The starting design is an antibody Fv that sits across several loops and neighbouring strands of a cyanovirin-N domain-containing protein from Sphingomonadales. All structures and binding effects here are inferred by computation, not observed.

Target sequence: MILSATGTVAQDRDRDDGYYGGMDLHLVCYGEGEKPNVQTVPIFHWSRRHHEFDTDYATVMSRRQFDSIVQIDIHGDEGHIWLPKKLIPPIHSGGQDGWWELHDLQVGYSEIHAKYRLNGLNKPKVKINRQTGHISVDGIEDFRGTCEEHNSGEQRRF

Starting design: VH: QVQLVQSGAEVKKPGASVKVSCKASGYTFTDYYIHWVRQAPGQGLEWMGYIELNDGITSYHQNFKDRVTMTRDTSISTAYMELSRLRSDDTAVYYCARESLWAFEQGGMDIWGQGTTVTVSS VL: DIVMSQSPSSLSASVGDRVTITCKSSQSLYDDYYERNLLAWYQQKPGKSPKLLIYWASNRASGVPDRFSGSGSGTDFTLTISSLQPEDFATYYCQQSSDGYTFGQGTKLEIK

Binder residues carry H: or L: for the heavy or light chain, target residues have no prefix, and numbering is sequential along each chain. CDR-H1 and CDR-H2 meet the target loops around I91 and G120, with H:D55 forming a salt bridge to R117. CDR-H3 lays hydrophobic side chains against L121 and I140. In CDR-L1, L:Y33 lies along K86 to P90, several neighbours gather around P90, and L:E35 pairs with K35 and R64.

We begin with H:Y33→F in CDR-H1, whose predicted affinity seems about the same as that of the starting design. Removing the hydroxyl costs a hydrogen bond to the I91 backbone, but the ring still rests on I91, suggesting that the bond is dispensable here. The start remains the incumbent, the best design so far.

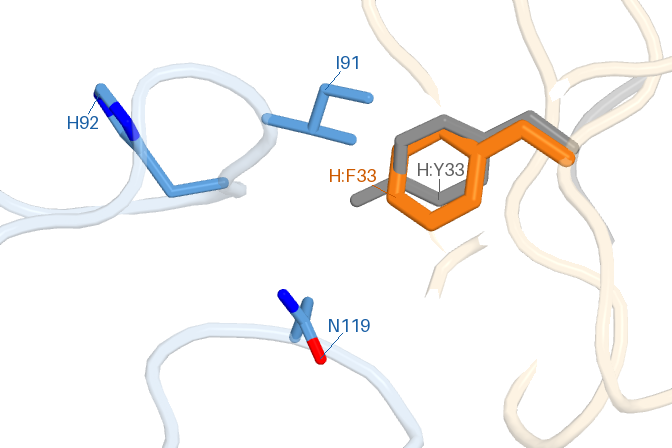
H:Y33→F beside I91, H92 and N119, with the old side chain gray, the new one orange and target residues blue. Only one of the repeated predictions is pictured each time, with dashes for its possible hydrogen bonds; only those that persist from model to model count as bonds in the text.

Assuming the binder acquires H:E52→D in CDR-H2, the complex is predicted to be more stable. Glutamate merely leans on G120, whereas aspartate forms a salt bridge with R117 and a hydrogen bond to the G120 backbone. Being one methylene shorter probably puts the same charge in a more useful place. H:L101 also gains a backbone hydrogen bond to N119, and the mutation is carried forward.

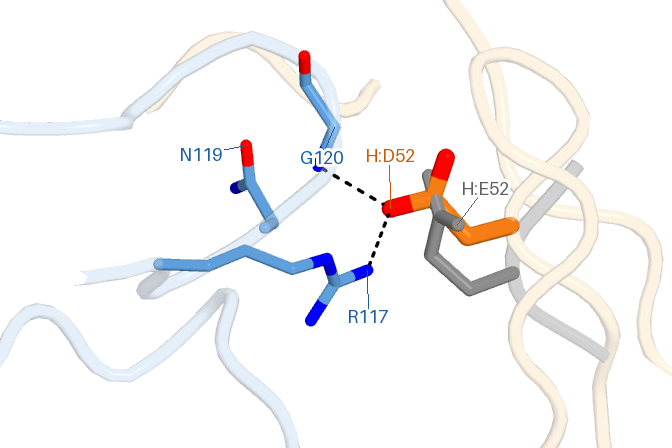
H:E52→D with target residues R117, N119 and G120.

Looking at H:D52→W, the computed binding verdict is strongly unfavorable. The indole reaches I91 and N119 but gives up both the salt bridge and the hydrogen bond, and H:L101 loses its bond to N119. Extra surface apparently cannot replace these polar interactions, so the incumbent keeps aspartate.

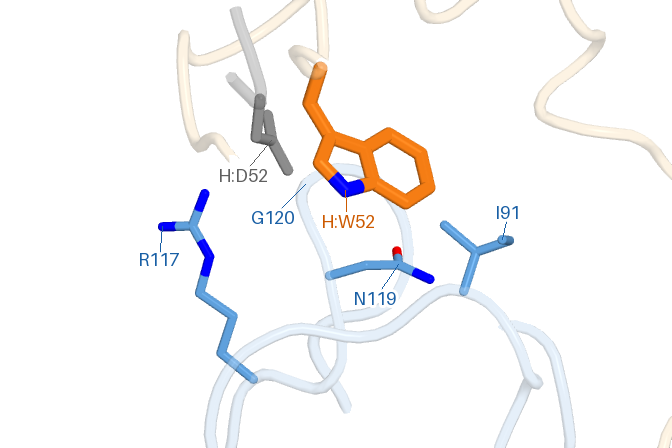
H:D52→W among target residues I91, R117, N119 and G120.

The H:W102→T variant, in CDR-H3, appears to have higher predicted affinity than the incumbent. Tryptophan lies against L121 and I140, while threonine only grazes L121, so the contacts do not explain the gain. The bulky ring may be awkward for the loop to accommodate, but that is conjecture. Threonine joins H:D52 in the incumbent.

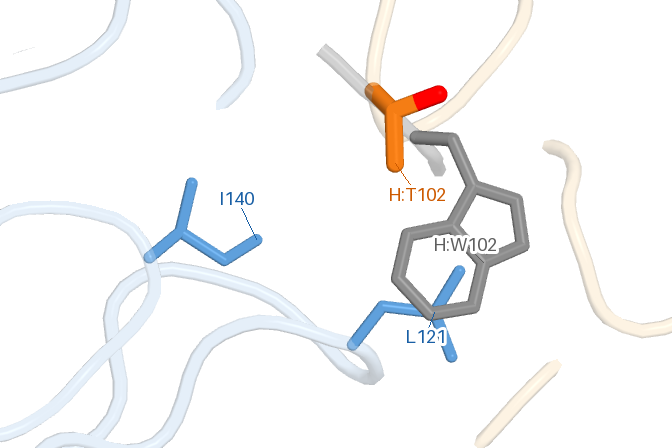
H:W102→T with target residues L121 and I140.

If the binder takes on L:Y33→V in CDR-L1, the modelled complex is less stable. Tyrosine spans K35, P36 and L87 to P90, and hydrogen-bonds to E141. Valine keeps the backbone bond to K35, but otherwise reaches only K86, I88 and P89. Neighbouring L:Y34 picks up a bond to E141, apparently too little compensation, and the mutation is dropped.

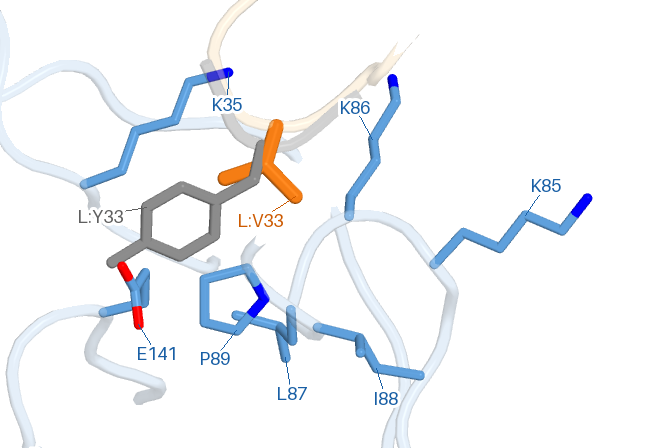
L:Y33→V with target residues including K35, K86, I88, P89 and E141.

For H:D55→S in CDR-H2, the predicted effect on binding is very unfavorable. Serine just brushes G120 and cannot retain the salt bridge to R117, and H:D52 loses its own bridge to that arginine too. This suggests that the two aspartates hold R117 as a pair. The incumbent keeps both.

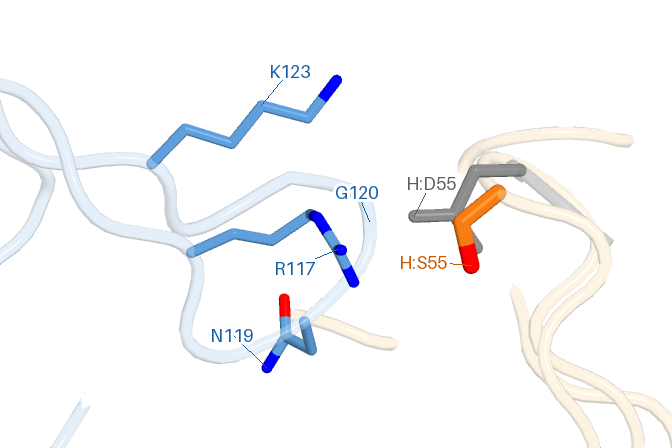
H:D55→S near target residues R117, N119, G120 and K123.

Seemingly, H:Y50→S, also in CDR-H2, leaves computed affinity about level with the incumbent's. Tyrosine hydrogen-bonds to the H92 backbone and touches S93, whereas serine makes no lasting contact with the target. Those interactions presumably add little net stability. The incumbent stands.

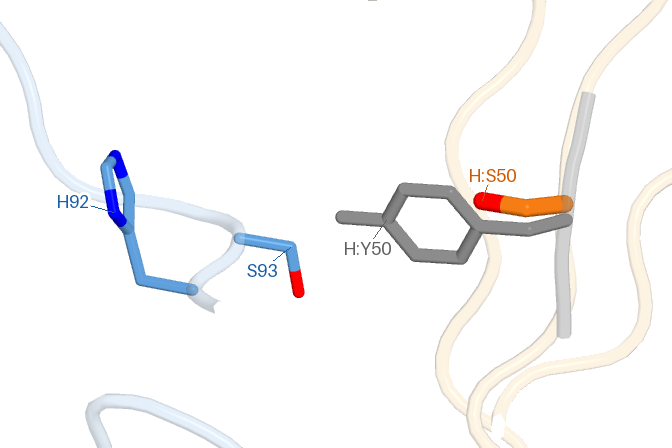
H:Y50→S with target residues H92 and S93.

With H:F104→Y in CDR-H3, the complex is expected to be about as stable as before. In the incumbent, phenylalanine contacts M61, and tyrosine adds P36 and I140. The new hydroxyl finds no hydrogen-bond partner on the target, which may be why the wider footprint brings no clear gain. Phenylalanine stays.

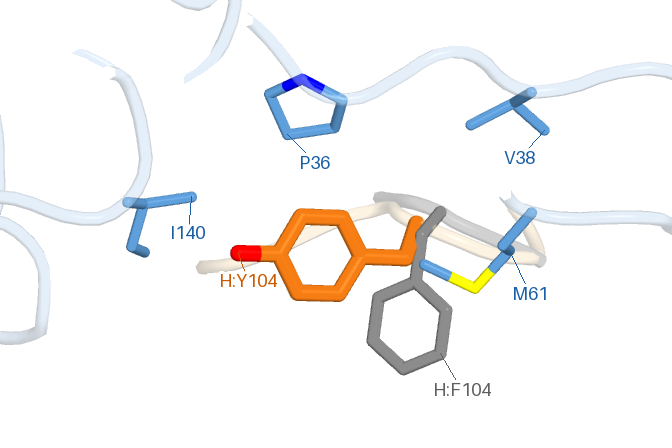
H:F104→Y among target residues P36, V38, M61 and I140.

Turning to H:I57→L in CDR-H2, the predicted binding verdict is neutral. Both isomers rest against R117, so this contact seems indifferent to where the side chain branches. The incumbent retains isoleucine.

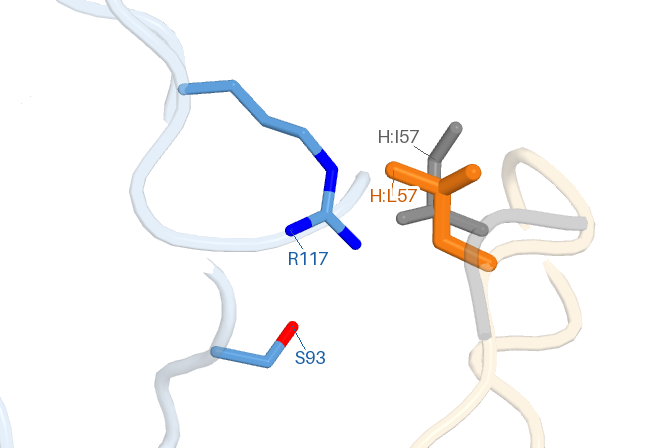
H:I57→L beside target residues S93 and R117.

The L:Y34→V variant, in CDR-L1, comes out above the incumbent in predicted affinity. Tyrosine touches V38 and P90, while valine keeps only P90, and H:A103 now meets that proline as well. A compact hydrophobic side chain may let the two CDRs settle more closely around the proline ring. Valine is carried forward.

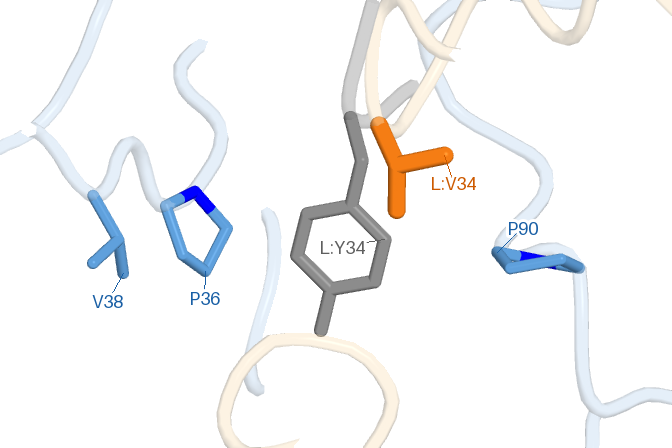
L:Y34→V with target residues P36, V38 and P90.

Supposing the binder acquires H:A103→Y in CDR-H3, the computed stability of the complex is about unchanged. Tyrosine preserves alanine's contact with P90, reaches P36 and hydrogen-bonds to its backbone. However, L:D31 loses touch with P90, so gains and losses may cancel. Alanine remains in the incumbent.

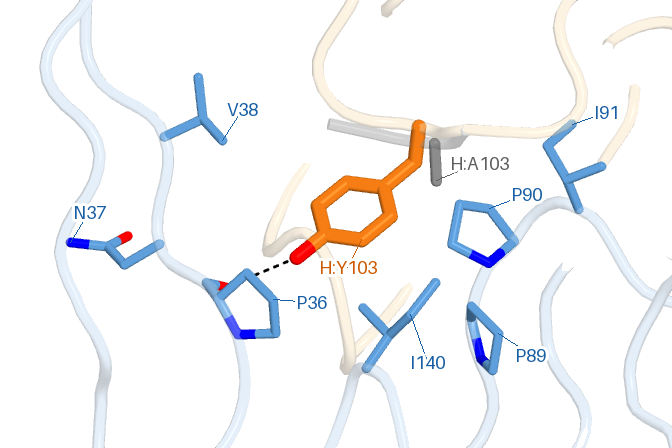
H:A103→Y amid target residues including P36, V38, P90 and I140.

As for L:L38→R in CDR-L1, the modelled effect on binding is unfavorable. Both side chains lie against P90, so the contacts alone give no reason. Plausibly, a charged group is costly to desolvate beside a nonpolar ring, on a target surface already rich in basic residues. Leucine is retained.

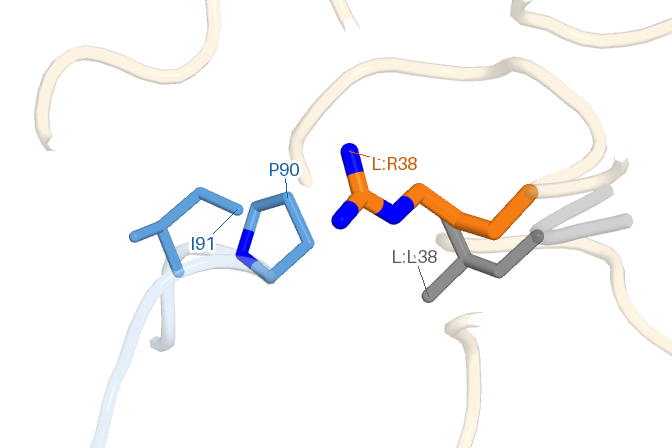
L:L38→R beside target residues P90 and I91.

The predicted affinity of the H:D31→F variant, in CDR-H1, seems much the same as the incumbent's. Either residue touches L121, and H:F104 gains a contact with I140. Phenylalanine is the more natural partner for leucine, but this position apparently cares little about that match. The mutation is not kept.

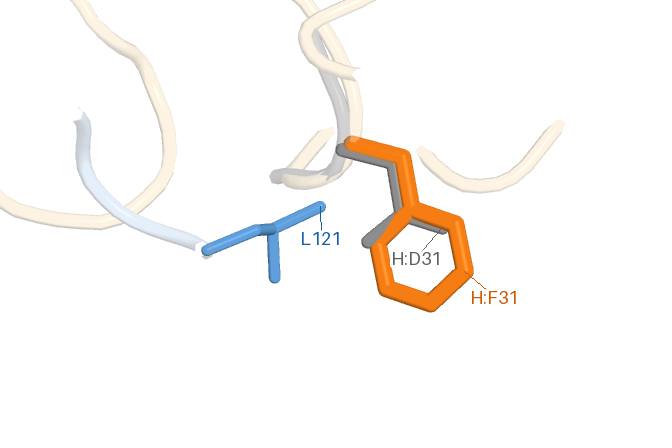
H:D31→F next to target residue L121.

Should H:D52→W be made again, now alongside H:T102 and L:V34, the complex is predicted to be far less stable. This time the indole lies on G120 and L121, but it again forfeits the R117 salt bridge and the G120 hydrogen bond. Similar outcomes from different ring placements point to the missing carboxylate as a likely cause. Aspartate stays.

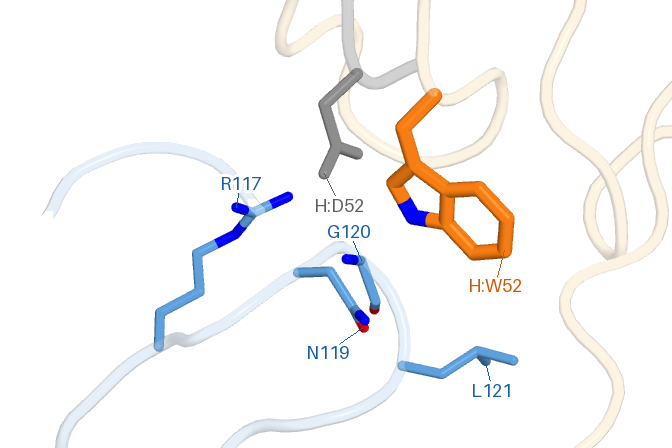
H:D52→W with target residues R117, N119, G120 and L121.

Looking at L:Y33→P in CDR-L1, the computed verdict on binding is strongly unfavorable. This variant cannot be placed reliably on the target, so its contacts are unknown. Proline lacks the ring and hydroxyl that let tyrosine span L87 to P90 and reach E141, and its constrained backbone may also distort the CDR. The incumbent is unchanged.

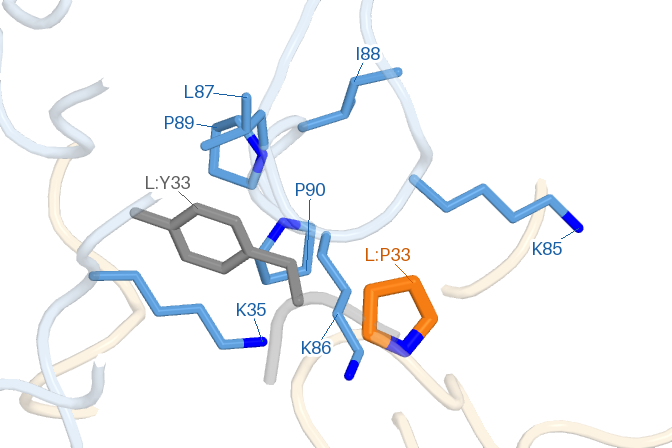
L:Y33→P with target residues K35 and K85 to P90.

The best design overall combines H:E52→D, H:W102→T and L:Y34→V. It is predicted to bind far better than the start, and its interface is modelled with confidence.

Final design: VH: QVQLVQSGAEVKKPGASVKVSCKASGYTFTDYYIHWVRQAPGQGLEWMGYIDLNDGITSYHQNFKDRVTMTRDTSISTAYMELSRLRSDDTAVYYCARESLTAFEQGGMDIWGQGTTVTVSS VL: DIVMSQSPSSLSASVGDRVTITCKSSQSLYDDYVERNLLAWYQQKPGKSPKLLIYWASNRASGVPDRFSGSGSGTDFTLTISSLQPEDFATYYCQQSSDGYTFGQGTKLEIK

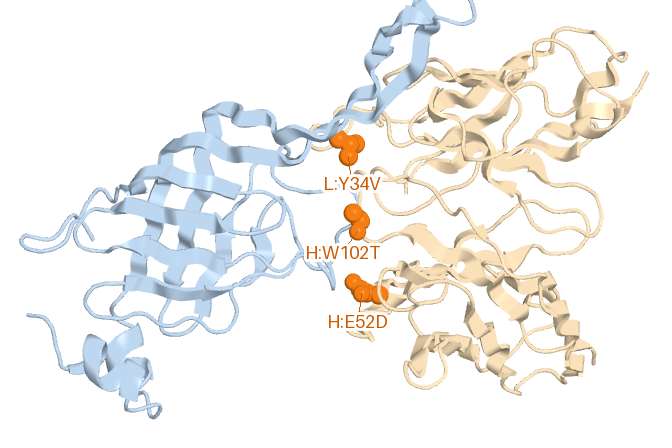
The whole final complex, with the target pale blue, the binder pale orange and side chains that differ from the start as orange spheres.

Against this target, the predictions favor one polar anchor and one aromatic anchor. The polar anchor is the aspartate pair H:D52 and H:D55, both engaging R117, with H:D52 also bonding to the G120 backbone. Reach seems to matter along with charge, since glutamate serves less well than H:D52. The aromatic anchor is L:Y33, which stretches from K35 and P36 across the loop from L87 to P90 and bonds to E141.

Around these anchors, the predictions prefer modest side chains: valine at L:34 and leucine at L:38 against P90, and threonine rather than tryptophan at H:102. The single substitutions tried at H:31, H:33, H:50, H:57, H:103 and H:104 make little predicted difference, even when they add contacts. What the predictions advise against is removing either CDR-H2 aspartate, replacing L:Y33 with a small or backbone-constraining residue, and putting arginine against P90 at L:38.